# Mutating a nanobody against dihydropteroate synthase

The target is dihydropteroate synthase from Verrucomicrobiota.

Target sequence: MLDFARAGHFPVILMHGIAHELPEEEAHPSAAIANWLTSHIAQIGISPERIVIDPGIGFGTTRPQDAAILADLDPLLELGLPVLIGLSRKRVVRHLYPDADRDQASAVLAHAAWRNGAAILRLHELQPLQQILAQKN

Starting nanobody, numbered sequentially along the chain: EVQLVESGGGLVQAGESLRLSCAASGSISRFNRLGWYRQPPGKQREGVAAIINDDRLKYAESVKGRFAISKANAKNTVYLQMNSLRPEDTAVYYCKVNRFLQQYWGQGTQVTVSS

Modelled complex:
């Protein structure tokens, strides 16, 4: 797989995941993930202009850490790579909005991630986000 | 590879305005993050304002409503309009651009706001 990706010209999504769990006490999860991504990108030998980074919300992180990542994307943005955020119906959505419709709450959080600098949003349902954008930016 | 040159700093009175410019040696339409940072005397460098992916503006809370970041792609230039300046805005201001794991800094321009 890695040699195939090195030879190609297609974009590659690199995600922080379960194989590299953050310590539960990690108070700066965005910075920790950014450091891991920087080191890992150096190892894989793919041109950075082809890379999209994904902090991996819900993968190797606690719910408070997921919320902290969403609240502070700056360490990821400082890498100068596009940031992808996927939120649809994940545990952090219920953690932050336990009584709300999950698709609507996911859209609210996705809109906030976009305002904070996410380049790509991965969602299950688009209509709630479209409604938010039509009312307020 | 990319060179950045700041200008427009100086000494001003509290309440006055300044406009900083950052001229880039190449196109600025392809950077993921264009930003201004400042280093107050005796303190660590801190972020001030940024344009992210050409369409998202972010500001430090301390400058929101007083400062405005903008750019002119045709001139390869990033601007920081600083209004209602306060003595605590005194700092060396740096332009920074980020692209593809690389970061490029300007040399800095001094802004001094007297009371």
């Amino acid at each position: 797989m890695l040699d195939f990706a090195r030879a190609g010209h297609f974009p590659v999504i690199l995600m922080h995941g379960i194989a590299h769990e953050l310590p539960e006490e990690e108070a700066h999860p965005s910075a920790a993930i950014a450091n891991w991504l920087t080191s890992h990108i150096a190892q894989i030998g793919i041109s950075p202009e082809r890379i999209v980074i994904d902090p991996g919300i819900g993968f190797g992180t606690t719910r408070p850490q997921d919320a902290a990542i969403l609240a502070d994307l700056d360490p990821l943005l400082e890498l100068g790579l596009p940031v992808l955020i996927g939120l649809s119906r994940k545990r952090v959505v219920r953690h932050l909005y336990p009584d709300a419709d999950r698709d609507q709450a996911s859209a609210v959080l996705a809109h906030a991630a976009w305002r904070n600098g996410a380049a790509i949003l991965r969602l299950h349902e688009l209509q709630p986000l479209q409604q938010i954008l039509a009312q307020k930016n | 590879e990319v060179q950045l040159v700041e200008s427009g700093g100086g000494l001003v009175q509290a309440g006055e305005s300044l406009r900083l410019s950052c001229a880039a040696s190449g196109s600025i339409s392809r950077f993921n993050r264009l930003g201004w940072y400042r280093q107050p005397p005796g303190k660590q460098r801190e972020g001030v304002a940024a344009i992210i992916n050409d369409d998202r503006l972010k500001y430090a809370e301390s400058v929101k409503g007083r400062f405005a970041i903008s750019k002119a792609n045709a001139k390869n230039t990033v601007y920081l309009q600083m209004n209602s300046l306060r003595p605590e805005d005194t700092a060396v201001y740096y332009c920074k651009v980020n692209r593809f794991l690389q970061q490029y800094w300007g040399q800095g321009t001094q802004v001094t706001v007297s009371s």

Every structure and every effect on binding described here is computed, and none is measured in an experiment.

## CDR1 and CDR3 around target Glu78 and Gly80

The first mutant combines Arg33Trp in CDR1 with Phe100Asn in CDR3, and the predicted verdict is improved binding. Binder residue 33 gives up a salt bridge to target Glu78, and its new ring lies against Asp74, Leu77 and Glu78. Asn100 keeps the phenylalanine's contacts with target Pro48 and Glu49 and its backbone hydrogen bond to Gly80. Broader packing by tryptophan may help, but this mutant cannot apportion the credit. It becomes the parent, the design on which further mutations are made.

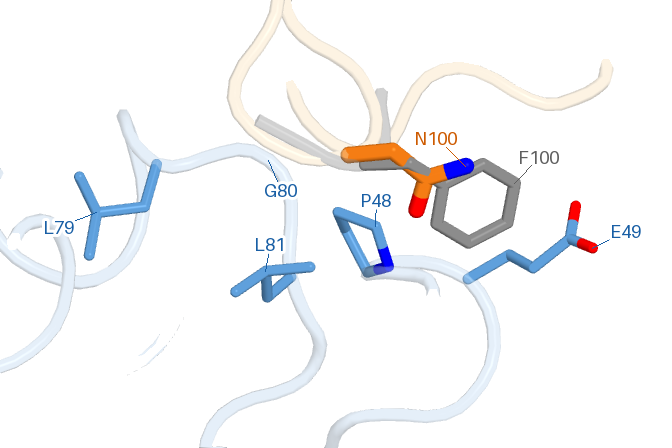
Phe100Asn, with the old side chain in gray, the new one in orange, and target Pro48, Glu49, Leu79, Gly80 and Leu81 in blue. Each close-up shows one of several predicted models, with close polar atoms joined by dashes; the text follows the consensus of the predictions, so the two can differ.

The Asn32Arg mutant, in CDR1, is predicted to be a stronger binder than the parent. Asparagine touches only Gly80 of the target, whereas arginine extends along the loop to Leu81 and Pro82 as well. The longer reach plausibly contributes, and Arg32 is carried forward.

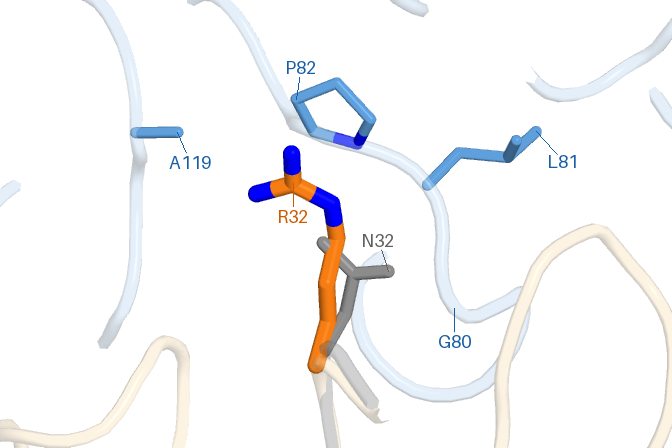
Asn32Arg beside target Gly80, Leu81, Pro82 and Ala119.

For Asn98Thr, in CDR3, the computed affinity holds steady. Threonine preserves the hydrogen bond to the backbone of target Glu78 and adds contact with Leu79 and Gly80, to no evident benefit. Either small polar residue seems to serve, and the parent keeps Asn98.

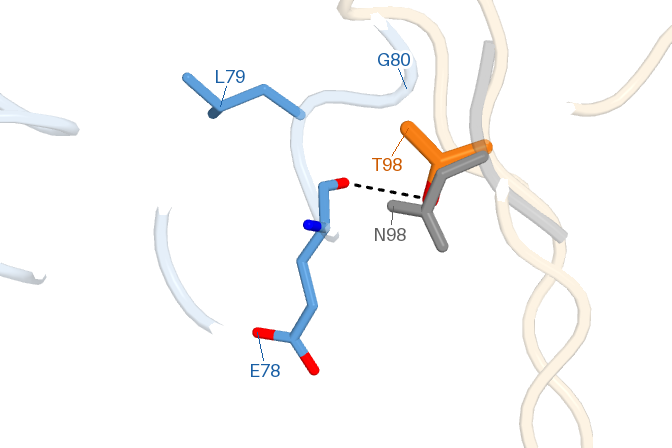
Asn98Thr beside target Glu78, Leu79 and Gly80.

The verdict on Arg32Tyr is reduced binding in the prediction. Tyrosine lies against the same target residues as arginine, Gly80, Leu81 and Pro82, so the contacts do not explain the loss. Arg32 stays.

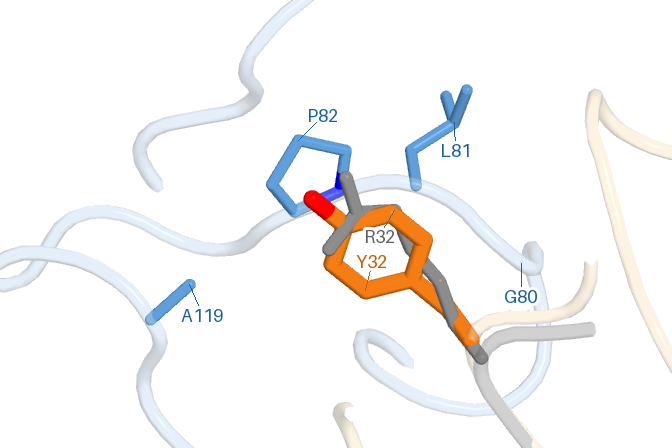
Arg32Tyr with target Gly80, Leu81, Pro82 and Ala119.

## CDR2 against target Asp74, Leu77 and Trp114 to Ala118

The Lys58Ile mutant is modelled as a far weaker binder than the parent. Lysine forms a salt bridge with target Asp74, while isoleucine merely rests against it. Binder Trp33 also loses touch with Asp74, and the contacts of binder Tyr37 and Asn98 shift. The likely cost is a carboxylate left beside a hydrocarbon in place of a positive partner. Lys58 stays.

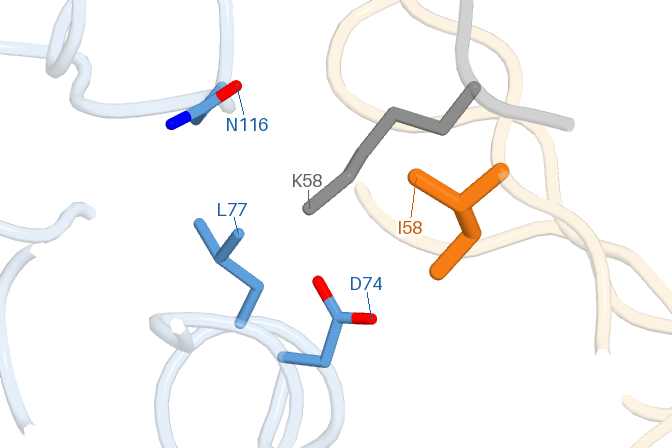
Lys58Ile near target Asp74, Leu77 and Asn116.

For Ile52Phe together with Arg56Lys, the predicted affinity declines sharply. Phe52 adds target Asn116 to its contacts with Leu77 and Gly117. Lys56 still lies along target Trp114 and Arg115, but lacks arginine's hydrogen bonds to the backbone of Trp114 and Ala118. The lost bonds, crowding by the ring, or both could be responsible. Neither mutation is kept.

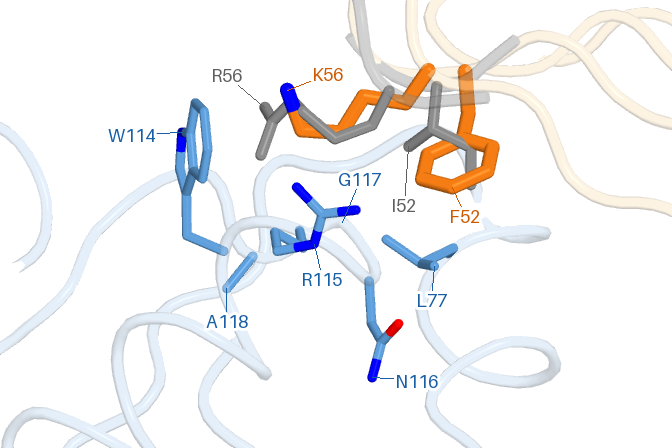
Ile52Phe and Arg56Lys with target Leu77 and the stretch from Trp114 to Ala118.

The computed verdict on Ile52Val is improved binding. Valine is one carbon smaller and touches the same target residues, Leu77 and Gly117. It may fit a tight space more easily, though the contacts themselves show no reason for the gain. This mutant becomes the parent.

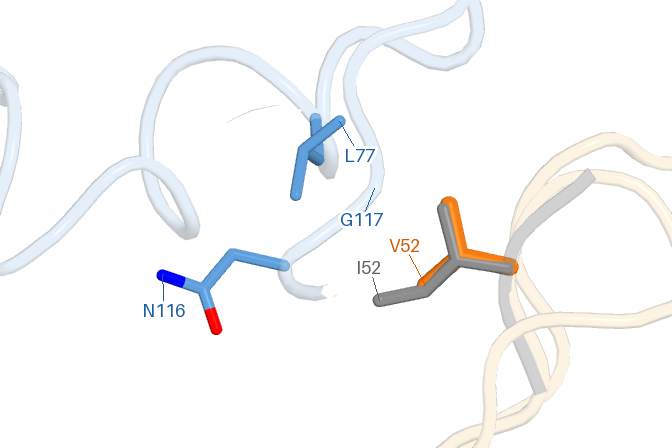
Ile52Val beside target Leu77, Asn116 and Gly117.

## Along the target loop from Gly80 to Pro82

The Arg32His mutant is expected to be a weaker binder than the parent. Histidine retains contact with target Gly80, Leu81 and Pro82, while binder Lys58 loses its packing against target Asn116. As with tyrosine, a ring covers the same loop yet falls short, which suggests that arginine's charge or flexibility matters. The parent is unchanged.

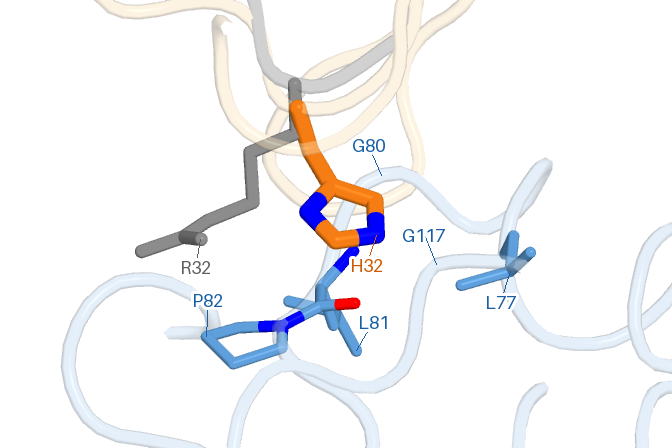
Arg32His with target Leu77, Gly80, Leu81, Pro82 and Gly117.

For Arg32Gly, the modelled affinity declines. Without a side chain, this position has no stable contact with the target, and the packing along Gly80 to Pro82 is gone. Glycine may also loosen CDR1. Arg32 is retained.

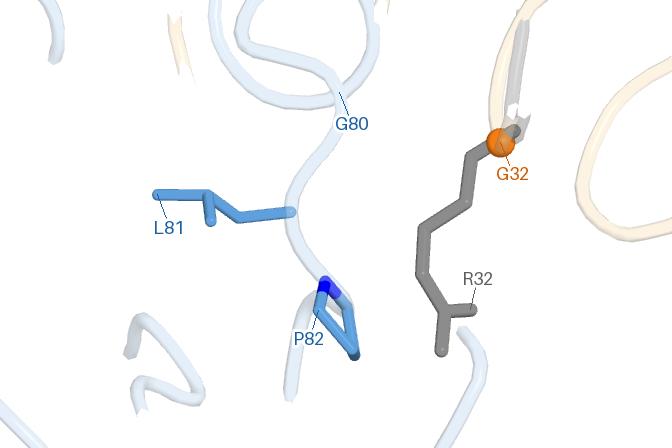
Arg32Gly beside target Gly80, Leu81 and Pro82.

The predicted verdict on Arg99Lys, in CDR3, is unchanged binding. Both side chains only graze target Leu79 and Gly80, and both are positive, so the swap probably alters little that the target encounters. The parent keeps Arg99.

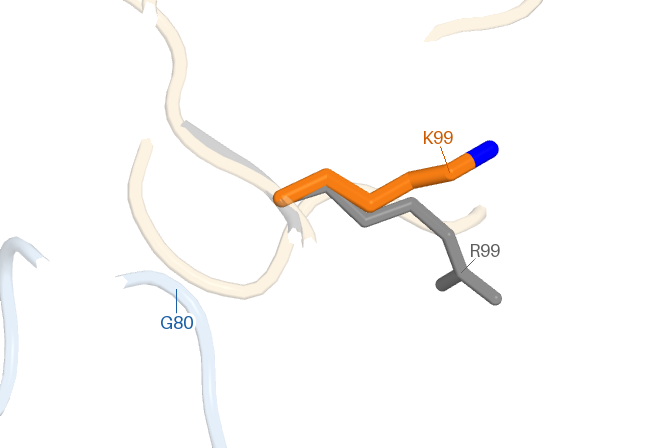
Arg99Lys near target Gly80.

## The target's acidic patch and the backbone near Trp114

The mutant carrying Lys58Ile and Asn98Leu is predicted to bind far more weakly than the parent. In the parent, Lys58 pairs with target Asp74 and hydrogen-bonds to the backbone of Asn116, while Asn98 bonds to the backbone of target Glu78. The mutant cannot be placed reliably on the target, so its contacts are unknown, but neither hydrocarbon side chain could make those bonds. Lys58Ile alone is already very costly in an earlier parent, which leaves the effect of Leu98 unresolved. Both are dropped.

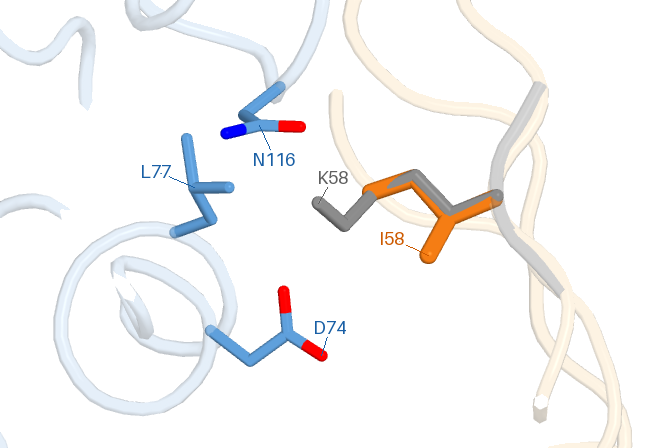
Lys58Ile near target Asp74, Leu77 and Asn116, with the mutant laid onto the parent's pose.

For Arg56Phe, in CDR2, the computed affinity falls steeply. The ring keeps arginine's packing against target Trp114, Arg115 and Gly117, but cannot donate hydrogen bonds to the backbone of Trp114 and Ala118. Binder Val52 also loses contact with target Gly117. A target helix ends here, and such ends typically expose carbonyl oxygens, which probably suit a guanidinium group much better than a phenyl ring. Arg56 stays.

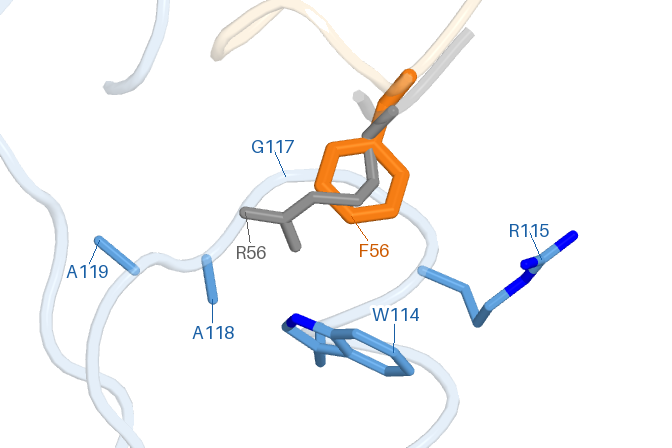
Arg56Phe with target Trp114, Arg115, Gly117, Ala118 and Ala119.

The modelled verdict on Trp33Met in CDR1 with Lys96Asn in CDR3 is reduced binding. Methionine touches target Leu77 and Glu78 but misses Asp74. Asn96 loses lysine's salt bridge to Glu78 and finds no lasting contact in its place. Binder Asn98 also loses its hydrogen bond to the Glu78 backbone, while binder Gln103 gains one. Either mutation could account for the decline, and neither is kept.

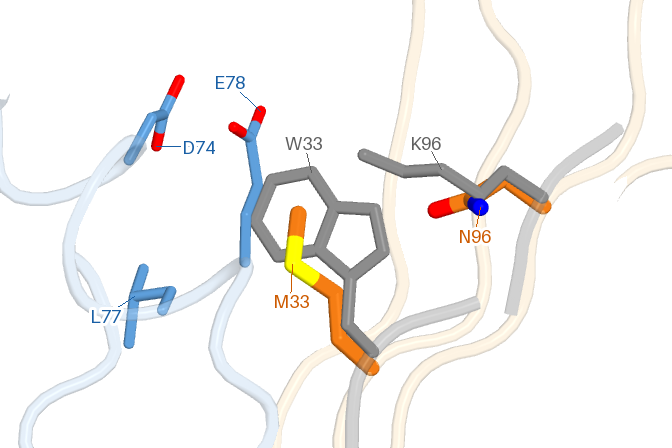
Trp33Met and Lys96Asn beside target Asp74, Leu77 and Glu78.

The Asn98Arg mutant is computed to be a weaker binder than the parent. Arginine keeps the hydrogen bond to the backbone of target Glu78 and also touches Leu79, while the packing of binder Lys58 and Lys96 shifts. These contacts offer no clear cause; added bulk, or another positive charge close to Lys96, may be unfavorable. Asn98 stays.

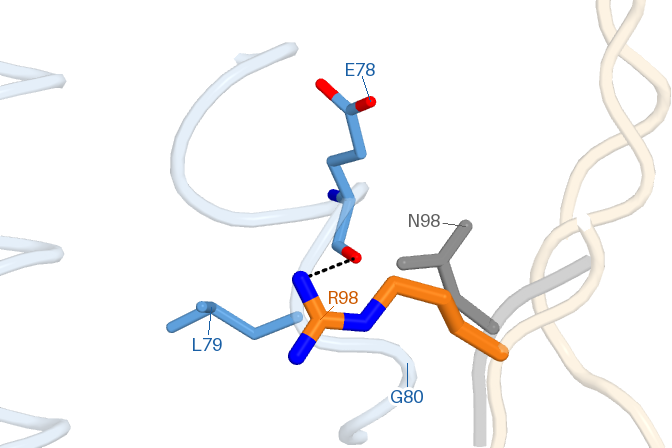
Asn98Arg with target Glu78, Leu79 and Gly80.

For Trp33Asn, the predicted affinity declines. Asparagine makes a hydrogen bond to the backbone of target Leu77 but gives up the packing across Asp74, Leu77 and Glu78. This single mutation suggests that a broad ring on the helix face is worth more than that polar contact. The parent keeps Trp33.

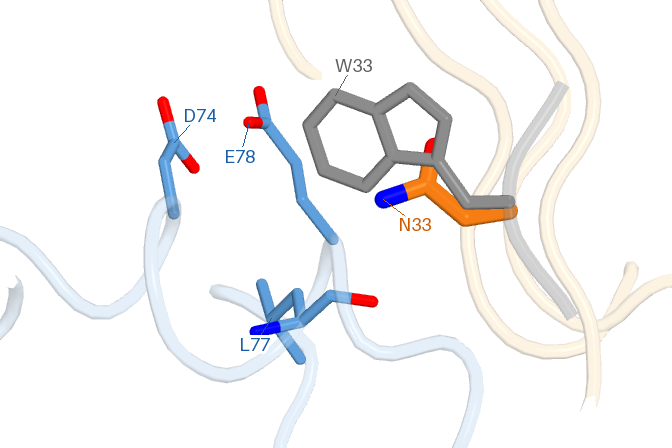
Trp33Asn beside target Asp74, Leu77 and Glu78.

The computed verdict on Lys58Tyr with Lys96His is greatly reduced binding. The parent's lysines form salt bridges with target Asp74 and Glu78, respectively. No trustworthy arrangement of the mutant complex emerges, so the new contacts cannot be described. Tyrosine is neutral and histidine mostly so, making lost charge pairing a reasonable explanation, although the share of each mutation is unknown. Both are discarded.

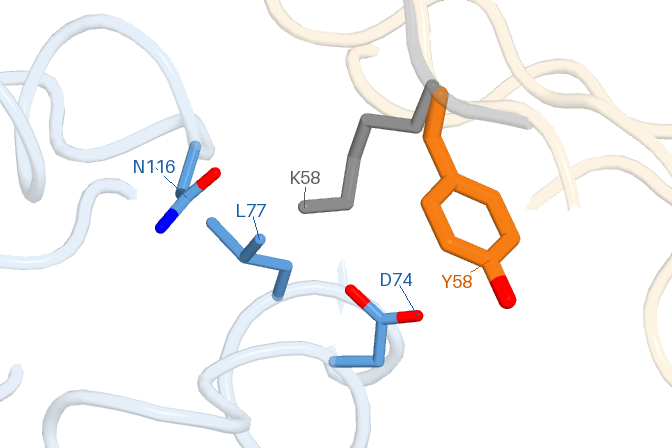
Lys58Tyr near target Asp74, Leu77 and Asn116, with the mutant superimposed on the parent's pose.

The Arg56Asn mutant is predicted to be a weaker binder than the parent. Asparagine hydrogen-bonds to the backbone of target Arg115 and touches Asn116, in place of arginine's bonds to Trp114 and Ala118 and its wider packing. Binder Val52 and Lys58 also lose their packing against target Gly117 and Asn116, respectively. The penalty is smaller than with phenylalanine, perhaps because some backbone bonding survives. Arg56 is retained.

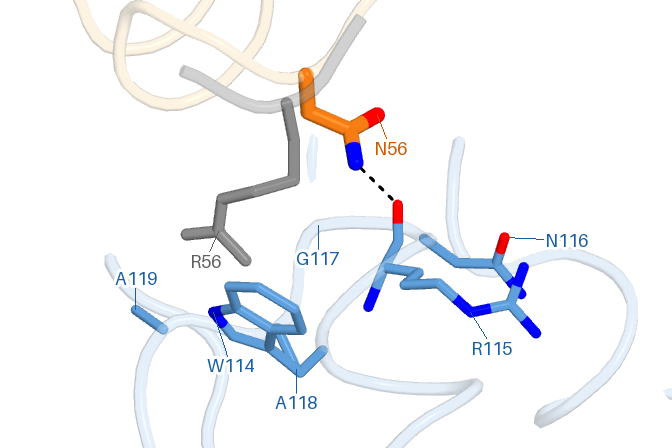
Arg56Asn with the target stretch from Trp114 to Ala119.

For Asn98His, the expected affinity declines. Histidine keeps asparagine's packing against target Glu78 and the hydrogen bond to its backbone, but binder Lys96 loses its salt bridge to the same glutamate. The larger ring may disturb that neighboring pair. The parent keeps Asn98.

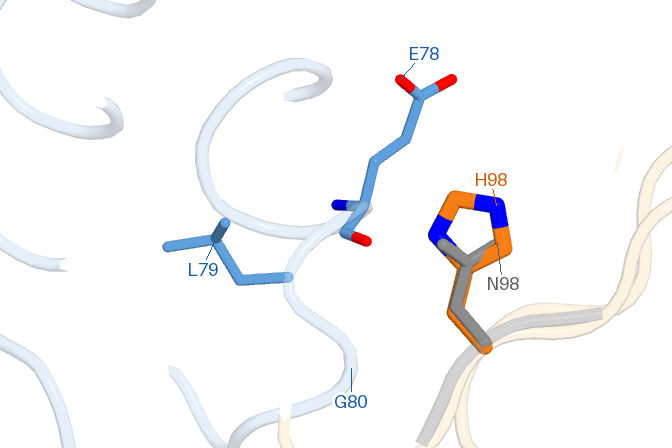
Asn98His beside target Glu78, Leu79 and Gly80.

## The whole interface

The best design carries Asn32Arg, Arg33Trp, Ile52Val and Phe100Asn. It is predicted to bind far more strongly than the starting nanobody, and its interface is modelled with confidence.

Final sequence: EVQLVESGGGLVQAGESLRLSCAASGSISRFRWLGWYRQPPGKQREGVAAIVNDDRLKYAESVKGRFAISKANAKNTVYLQMNSLRPEDTAVYYCKVNRNLQQYWGQGTQVTVSS

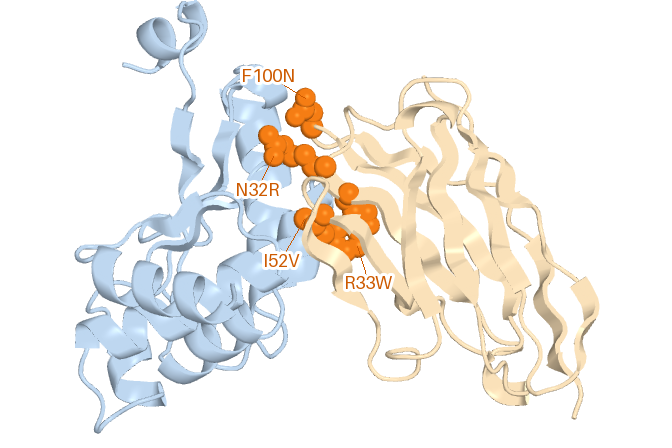
The whole final complex, with the target in pale blue, the binder in pale orange and the side chains that differ from the start as orange spheres.

The predictions favor a binder that meets the target's acidic helix face with positive charge: Lys58 for target Asp74 and Lys96 for target Glu78. The evidence is firmer for Lys58, since Lys96 is only ever changed alongside another residue. They also favor arginine at binder position 56, where a long side chain with several hydrogen-bond donors reaches the backbone of target Trp114 and Ala118.

Around these anchors, the predictions prefer a broad aromatic side chain, tryptophan, at binder position 33, arginine at 32 along the target's Gly80 loop, and a compact valine at 52 against target Leu77. Binder position 98 does best with a small polar residue, asparagine or threonine. Position 99 accepts arginine or lysine, and position 100 keeps its backbone hydrogen bond with either phenylalanine or asparagine. Binder Tyr37 and Asn53 add hydrogen bonds, and Leu101 sits among target Ile41, Pro48, Leu79 and Leu81, but alternatives at these three positions are untested.

The predictions argue most strongly against hydrophobic replacements for binder Arg56 or Lys58, and also against bulk at position 98 or a small side chain at 32 or 33. Touching the same target residues is often not enough to preserve predicted affinity, especially when a salt bridge or a hydrogen bond to the target's backbone is given up.